# Side-chain substitutions in a minibinder against nicotinamidase

Target, nicotinamidase: MSTSTHPIDTPTHRALLIVDVQPTFCEGGSLPVAGGNDVAHAVASFASLHRDHYDTLVTTQDWHVDPGDHFSDEPDFVDSWPPHGVAGTEEAELHPALSELYPEVTVKKGMHAAAYSGFEAVDGDDRPLAAILREYEITDVDVVGLAESHCVKATALDAVREGLTVRVLTDLTAPVTPEQGEAARAELAAAGVQLIPSSQVAQEPSGQVPGGAPGKSSGKTVREGAGEG

Starting minibinder: QRRFFRELSLAVFGLERMDDEERAQAYRARDLFNRVIEENPDATPSELYRLVKAAAEAASSDPRFVRMALSLLATYLMAQGR

Co-folded model of the target and the binder:
Amino acid sequence: MSTSTHPIDTPTHRALLIVDVQPTFCEGGSLPVAGGNDVAHAVASFASLHRDHYDTLVTTQDWHVDPGDHFSDEPDFVDSWPPHGVAGTEEAELHPALSELYPEVTVKKGMHAAAYSGFEAVDGDDRPLAAILREYEITDVDVVGLAESHCVKATALDAVREGLTVRVLTDLTAPVTPEQGEAARAELAAAGVQLIPSSQVAQEPSGQVPGGAPGKSSGKTVREGAGEG
Amino acid sequence: QRRFFRELSLAVFGLERMDDEERAQAYRARDLFNRVIEENPDATPSELYRLVKAAAEAASSDPRFVRMALSLLATYLMAQGR
């Protein structure tokens, strides 16, 4: 199924969720995903070219301050991991390819515990992602980022549980392994997540407004974060 | 038996973007990683992490070298499909 349908009296408001596109999960990082740098560049290009398809761009980041037993000097790679996404380090920042994106919403997770889903993340005012999306009246989300088999999957499944219509843009994700990616895609499909190529979004009308009047089809981002360090 | 990382993946390390010194470090890290794996066939992930970290730190004071060796281990362990 390649199309989303909504009742006429329920307008569509769509967010792009850019999950954990950080150097820590890319080639040379602490938990590398093959193809991670290519995903970062592809996501940056897509989000820039098709910004007006989205009411809101959201980024999530692992941001570990003191996550307890999530980190270990002897990790088992099941319940405990080497340090990664350490707050304040370069590899915990958003990938440099996203440096010109200026998302409306940036949420961080895992400060003092393990966190997988972007829905465990909060913004600078400690607002959870779900509350932020409700404030923006978001009905639909497109999910991209790293890794398809892990945090992308977890975020998409939680978005379904929040009652959102969910798509994963499969060419804008990468799995840890092909086998784990296949398993994640099966689980997502079974939960009602649509798996589509990003080119399908490019063919859709942007920002339609009920009632036939010209709607907001250009989503220029306010640059409020320009002076932040 | 060095069949885990006989060839470094261009996608994993971006070898085509490295200068000669960086590539030499990457191949040294690969060789070190493979040796630890070969010498410890029954080691747990925790034991392998400790052993690779210690071996890499003994071989170089450059934290980039240590990170390369640990990135190879992380890639290997995550690919085992848990």
């Amino acid at each position: 199924m390649s199309t989303s349908t909504h009742p006429i009296d329920t307008p569509t408001h769509r967010a792009l969720l850019i999950v954990d596109v950080q150097p820590t999960f890319c080639e040379g990082g602490s938990l590398p995903v093959a193809g991670g740098n290519d995903v970062a560049h592809a996501v940056a290009s897509f989000a820039s070219l098709h910004r007006d398809h989205y009411d809101t761009l959201v980024t999530t980041q692992d941001w570990h301050v003191d996550p307890g037993d999530h980190f270990s000097d002897e990790p088992d790679f099941v319940d405990s991991w080497p340090p990664h996404g350490v707050a304040g380090t370069e590899e915990a920042e958003l990938h440099p390819a996203l440096s010109e994106l200026y998302p409306e919403v940036t949420v961080k997770k895992g400060m003092h515990a393990a966190a997988y889903s972007g829905f465990e993340a909060v913004d600078g005012d400690d607002r959870p992602l779900a509350a932020i999306l409700r404030e923006y009246e978001i009905t639909d989300v497109d999910v991209v980022g790293l890794a398809e088999s892990h945090c992308v999957k977890a975020t998409a499944l939680d978005a379904v549980r929040e009652g959102l219509t969910v798509r994963v843009l499969t060419d804008l994700t990468a799995p840890v392994t092909p086998e784990q990616g296949e398993a994640a895609r099966a689980e997502l499909a079974a939960a009602g997540v649509q798996l589509i190529p990003s080119s399908q979004v490019a063919q859709e009308p942007s920002g339609q407004v009920p009632g036939g009047a010209p709607g907001k089809s250009s989503g220029k981002t306010v640059r409020e974060g320009a002076g932040e360090g | 038996q060095r069949r885990f990382f006989r060839e470094l993946s261009l996608a994993v390390f971006g070898l085509e973007r490295m200068d000669d010194e960086e590539r030499a470090q990457a191949y040294r890290a690969r060789d070190l990683f493979n040796r630890v794996i070969e010498e410890n066939p029954d080691a747990t992930p925790s034991e392998l992490y400790r052993l690779v970290k210690a071996a890499a730190e003994a071989a170089s004071s450059d934290p980039r070298f240590v990170r390369m060796a640990l990135s190879l281990l992380a890639t290997y362990l995550m690919a085992q499909g848990r």

All structures and effects on binding described here are computed, not measured, and reflect how a predictive model judges the interface.

## 1. Variant G14D

Binder G14 lies in a loop and has no consistent contact with the target. Substituting aspartate leaves predicted binding essentially unchanged, so the starting design remains the running best. D14 hydrogen-bonds to target N37 but also rests against the like-charged target E27. Repulsion may offset both that bond and the contacts gained elsewhere, including a salt bridge from binder R17 to target D38.

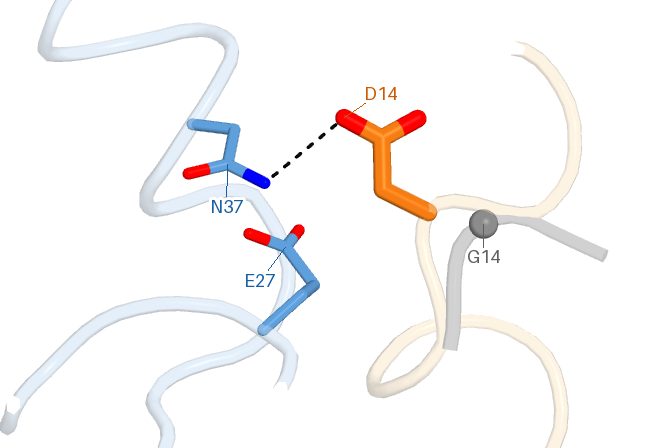
G14D beside target E27 and N37, with the old side chain in gray, the new one in orange and target residues in blue. In every panel, a dashed line is a polar contact in that particular model; some don't hold up in repeat predictions, and the text doesn't count them.

## 2. Variant F13L, P45N, Y49N

Binder F13, in a loop, grazes target E27. In helix 2, P45 lightly touches target P75, D76 and F77, while Y49 lies against target P75, F77 and P82. The variant underperforms in silico and is dropped. It cannot be placed reliably on the target. A small polar asparagine plausibly covers those rings less well than tyrosine, but the three effects cannot be separated.

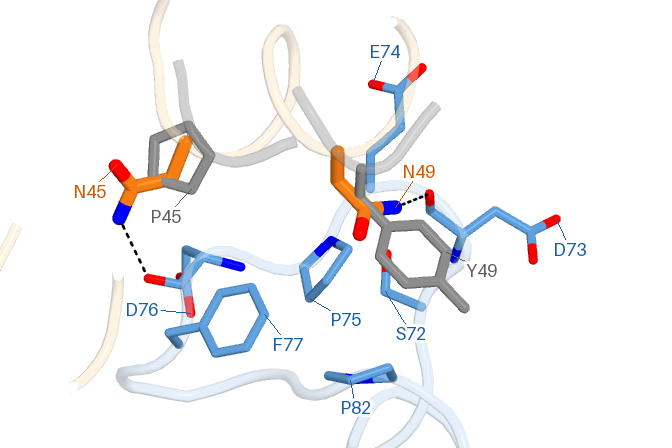
Y49N and P45N with target S72 through F77 and P82.

## 3. Variant I37V

Binder I37 sits in helix 1, without lasting target contact. Shortening it to valine has a neutral predicted effect, and the running best stands. The modelled placement is uncertain, however, so this is weak evidence that the position tolerates change.

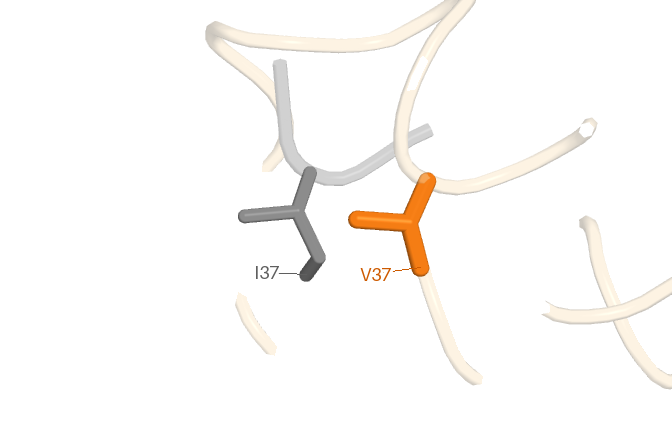
I37V, with no target residue near enough to draw.

## 4. Variant A11N, L77G, R82Q

Binder loop residue A11 makes no regular contact, L77 in helix 3 leans on target F77, and the terminal R82 meets target V78. Together the substitutions are expected to enhance affinity, and the variant becomes the running best.

The new residues make only glancing contacts: N11 with target E27 and A34, G77 with F77, and Q82 with V78. Elsewhere, binder V12 and S71 settle against target P32, and binder P45 against target F77. Losing bulk may let the binder seat differently, though no single substitution can be credited.

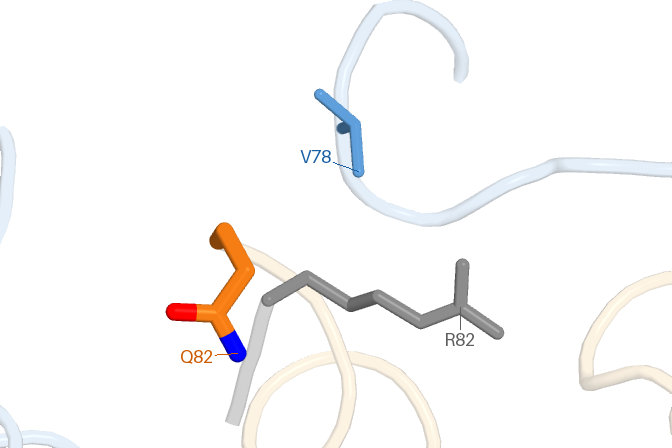
R82Q next to target V78.

## 5. Variant Q1K, F13T, S71W

Binder Q1 has no stable partner, and F13 brushes target E27 and G28. S71, in helix 3, hydrogen-bonds to the backbone of target G29 and contacts P32. The predicted effect is strongly negative, and the variant is discarded. No dependable binding arrangement emerges. Tryptophan may be too bulky so close to the target backbone, and threonine may provide too little nonpolar surface at position 13.

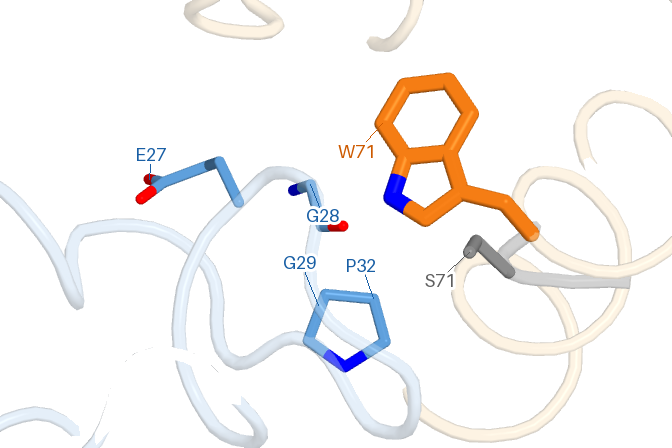
S71W with target E27, G28, G29 and P32.

## 6. Variant S71Q

Here binder S71, the partner of target G29 and P32, alone becomes glutamine. This variant outperforms the running best in silico and replaces it. Q71 lies against target G28 and hydrogen-bonds to the backbone of both G28 and G29. Glycines leave the main chain accessible, and the longer amide probably exploits this better than serine, outweighing the lost contact between binder A74 and target L31.

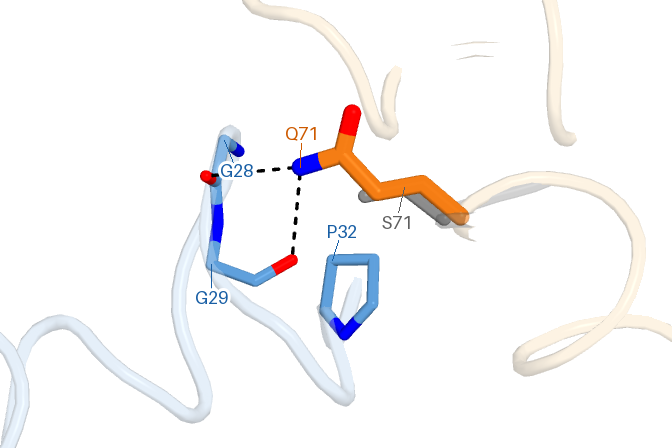
S71Q with target G28, G29 and P32.

## 7. Variant F13L

Binder F13 only skims target E27 and G28. With leucine there, the predicted effect is positive, and the substitution is carried forward. L13 itself just reaches target G28, while binder Y49 gains contact with target F77, so the benefit may be indirect. This suggests that the helix 2 substitutions caused the loss in variant 2, although the background has since changed.

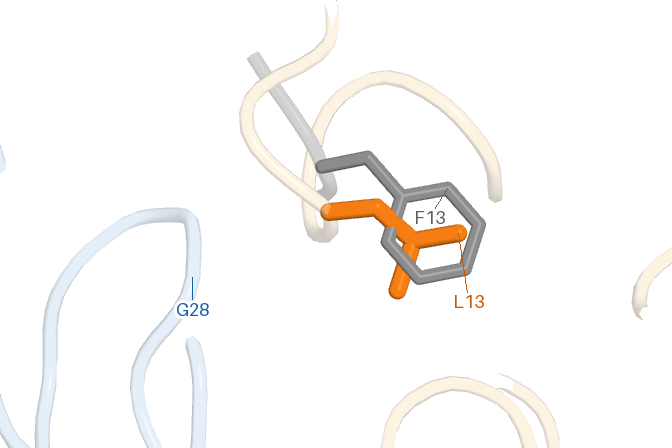
F13L near target G28.

## 8. Variant P45E, Y49F, Q71D

Binder P45 rests on target F77, Y49 spans target D73, P75, F77 and P82, and Q71 bonds to the backbone of target G28 and G29. The combination is expected to reduce affinity sharply and is not kept. Its position on the target is unresolved. Aspartate cannot donate hydrogen bonds as glutamine does, phenylalanine lacks the tyrosine hydroxyl, and glutamate adds negative charge near an acidic target loop. Any of these could contribute.

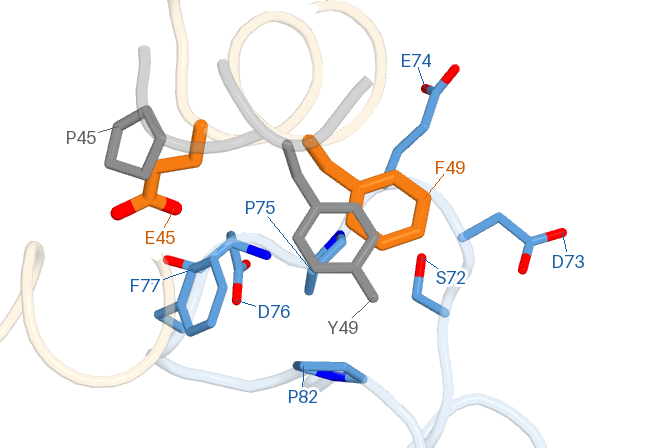
Y49F and P45E, laid onto the earlier design's pose, with target S72 through F77 and P82.

## 9. Variant L13G

Binder L13 has only marginal contact with target G28. Replaced by glycine, it gives a design that underperforms badly in silico, so leucine stays. G13 still grazes target E27 and G28, and the contacts do not explain the loss. Since both phenylalanine and leucine fare better, a sizeable nonpolar side chain may hold this binder loop in shape.

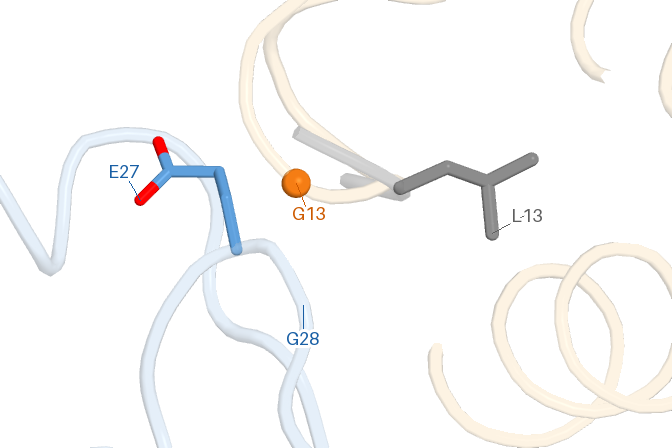
L13G with target E27 and G28.

## 10. Variant F4R, Y27E, L73M

Neither binder F4, in a loop, nor Y27, in helix 1, engages the target consistently, whereas L73 in helix 3 contacts target F77. The predicted effect is positive, making this the running best.

The new charged residues also stay clear of the target, and M73 meets target F77 only lightly. Binder S46 gains a hydrogen bond to the backbone of target D76, and binder Q82 reaches target Q180, while binder V12 loses target A34. A small repositioning may account for the gain, but its source is not isolated.

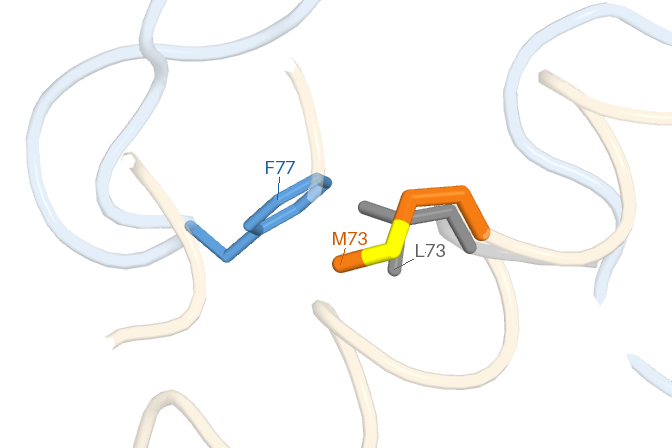
L73M beside target F77.

## 11. Variant G81Q

Binder G81, in the terminal loop, lies at the fringe of target D76, F77, V78 and Q180. Glutamine makes no appreciable difference to predicted binding and is not adopted. Q81 fits against target F77 and V78, and its backbone bonds to Q180. Binder S46, however, loses its bond to target D76, which may cancel the benefit.

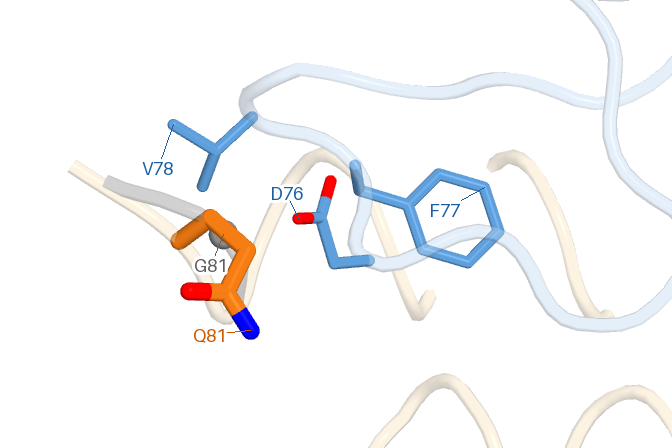
G81Q with target D76, F77 and V78.

## 12. Variant A74S

In helix 3, binder A74 has slight contact with target S30, L31, F77 and P82. The serine variant performs about equally in silico, leaving the running best in place. S74 lies against target F77 without forming a hydrogen bond to the target, so its hydroxyl seems tolerated but adds little.

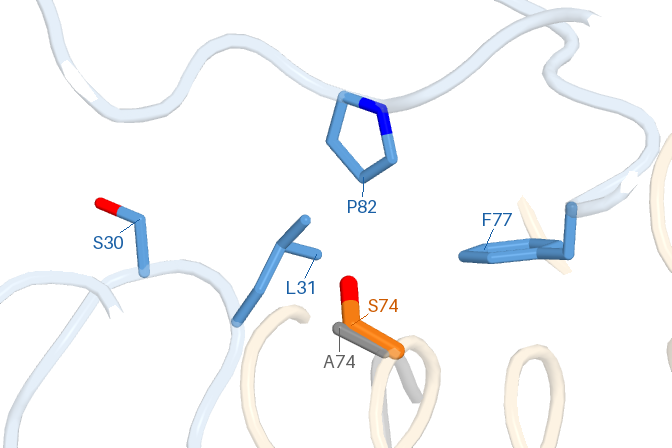
A74S among target S30, L31, F77 and P82.

## 13. Variant Y49L, Q71H, M78F

Binder Y49 covers target D73, P75, F77 and P82, and Q71 bonds to target G28 and G29. M78, in helix 3, nestles among target L31, P32, W81 and V176, with its backbone bonded to Q180. A large reduction in affinity is expected, and the variant is set aside. The model finds no convincing placement. Three well-connected residues change shape at once, so the loss could stem from any or all of them.

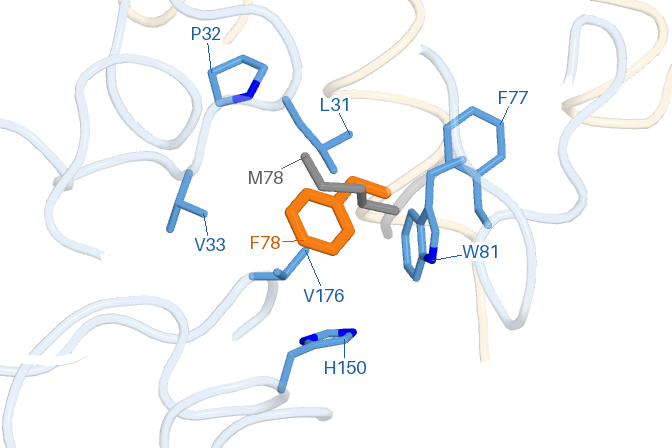
M78F with target L31, P32, V33, F77, W81, H150 and V176.

## 14. Variant V12P, M78F, Q82M

Binder V12 contacts target P32 and shares a main-chain hydrogen bond with target G28. M78 occupies the nonpolar patch around target L31 and W81, and Q82 rests on target Q180. The predicted effect is negative, so the running best is retained.

P12 preserves the valine's contacts. F78 gains target H150 but loses P32, and M82 only brushes target V78, H150 and Q180. Binder A79 gains a backbone bond to target Q180, while binder S46 loses its bond to target D76. A rigid ring may fit less well than flexible methionine, although M78F is never tested alone.

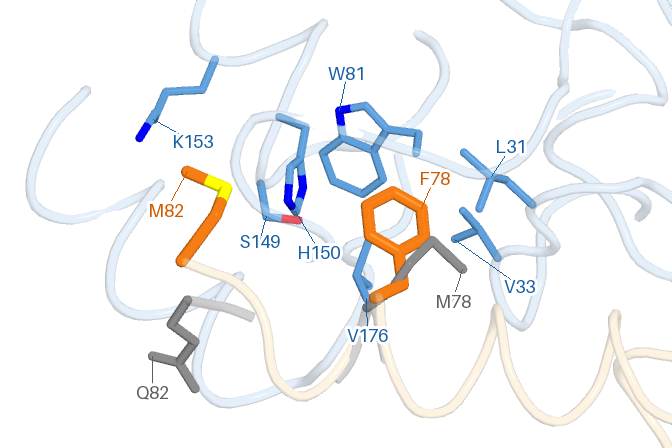
M78F and Q82M with target L31, V33, W81, S149, H150, K153 and V176.

## 15. Variant A54E

Binder A54, in helix 2, has no persistent target contact. Glutamate leaves expected affinity much the same and is not carried forward. E54 likewise finds no partner, which probably explains its neutrality, and the loss of contact between binder Q82 and target Q180 has little apparent cost.

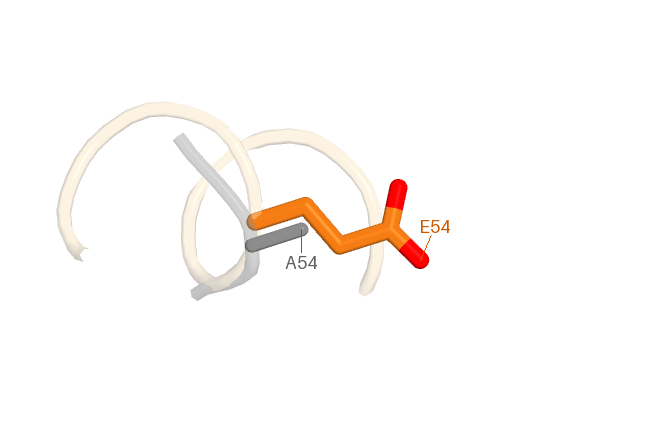
A54E, with no target residue within drawing range.

## The resulting design

The best design overall is variant 10, which carries F4R, A11N, F13L, Y27E, S71Q, L73M, L77G and R82Q. It far outperforms the starting design in silico, and its interface is predicted with confidence.

Final sequence: QRRRFRELSLNVLGLERMDDEERAQAERARDLFNRVIEENPDATPSELYRLVKAAAEAASSDPRFVRMALQLMATYGMAQGQ

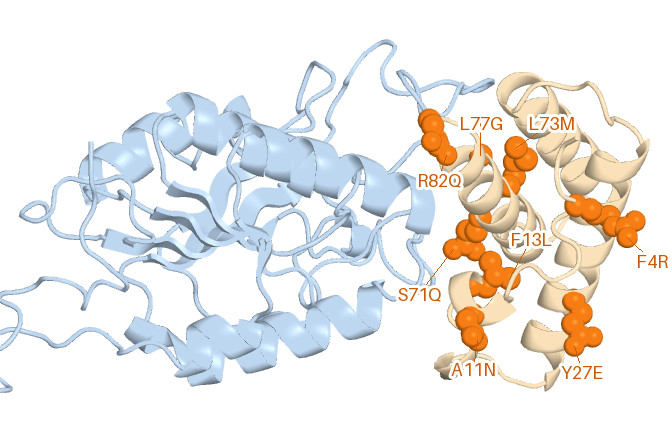
The final complex, with the target in pale blue, the binder in pale orange and side chains that differ from the start as orange spheres.

## What the predictions favor

The modelled site consists mostly of target loops, which offer accessible backbone and nonpolar patches. At target G28 and G29, the predictions favor hydrogen-bond donors with reach, namely binder Q71 and R67, the latter also forming a salt bridge with target E91. Binder V12 adds a main-chain bond to G28 and covers P32. Beside it, position 13 does best with leucine among the residues tried.

Along target D73 to F77, binder S46 supplies a small hydroxyl for backbone bonds, and R50 pairs its positive charge with E74. Binder P45 and the broad ring of Y49 cover target F77, with Y49 extending to P75 and P82. Binder M78 fills the patch formed by target L31, P32, W81 and V176, while Q82 meets target Q180.

The clearest substitution to avoid is glycine at binder position 13. Replacing Y49 or M78, or putting tryptophan, aspartate or histidine at position 71, also accompanies predicted losses, though only in combined variants. An acidic residue beside target E27 brings no predicted gain, and neither do extra contacts at position 81 that come at the expense of an existing backbone bond.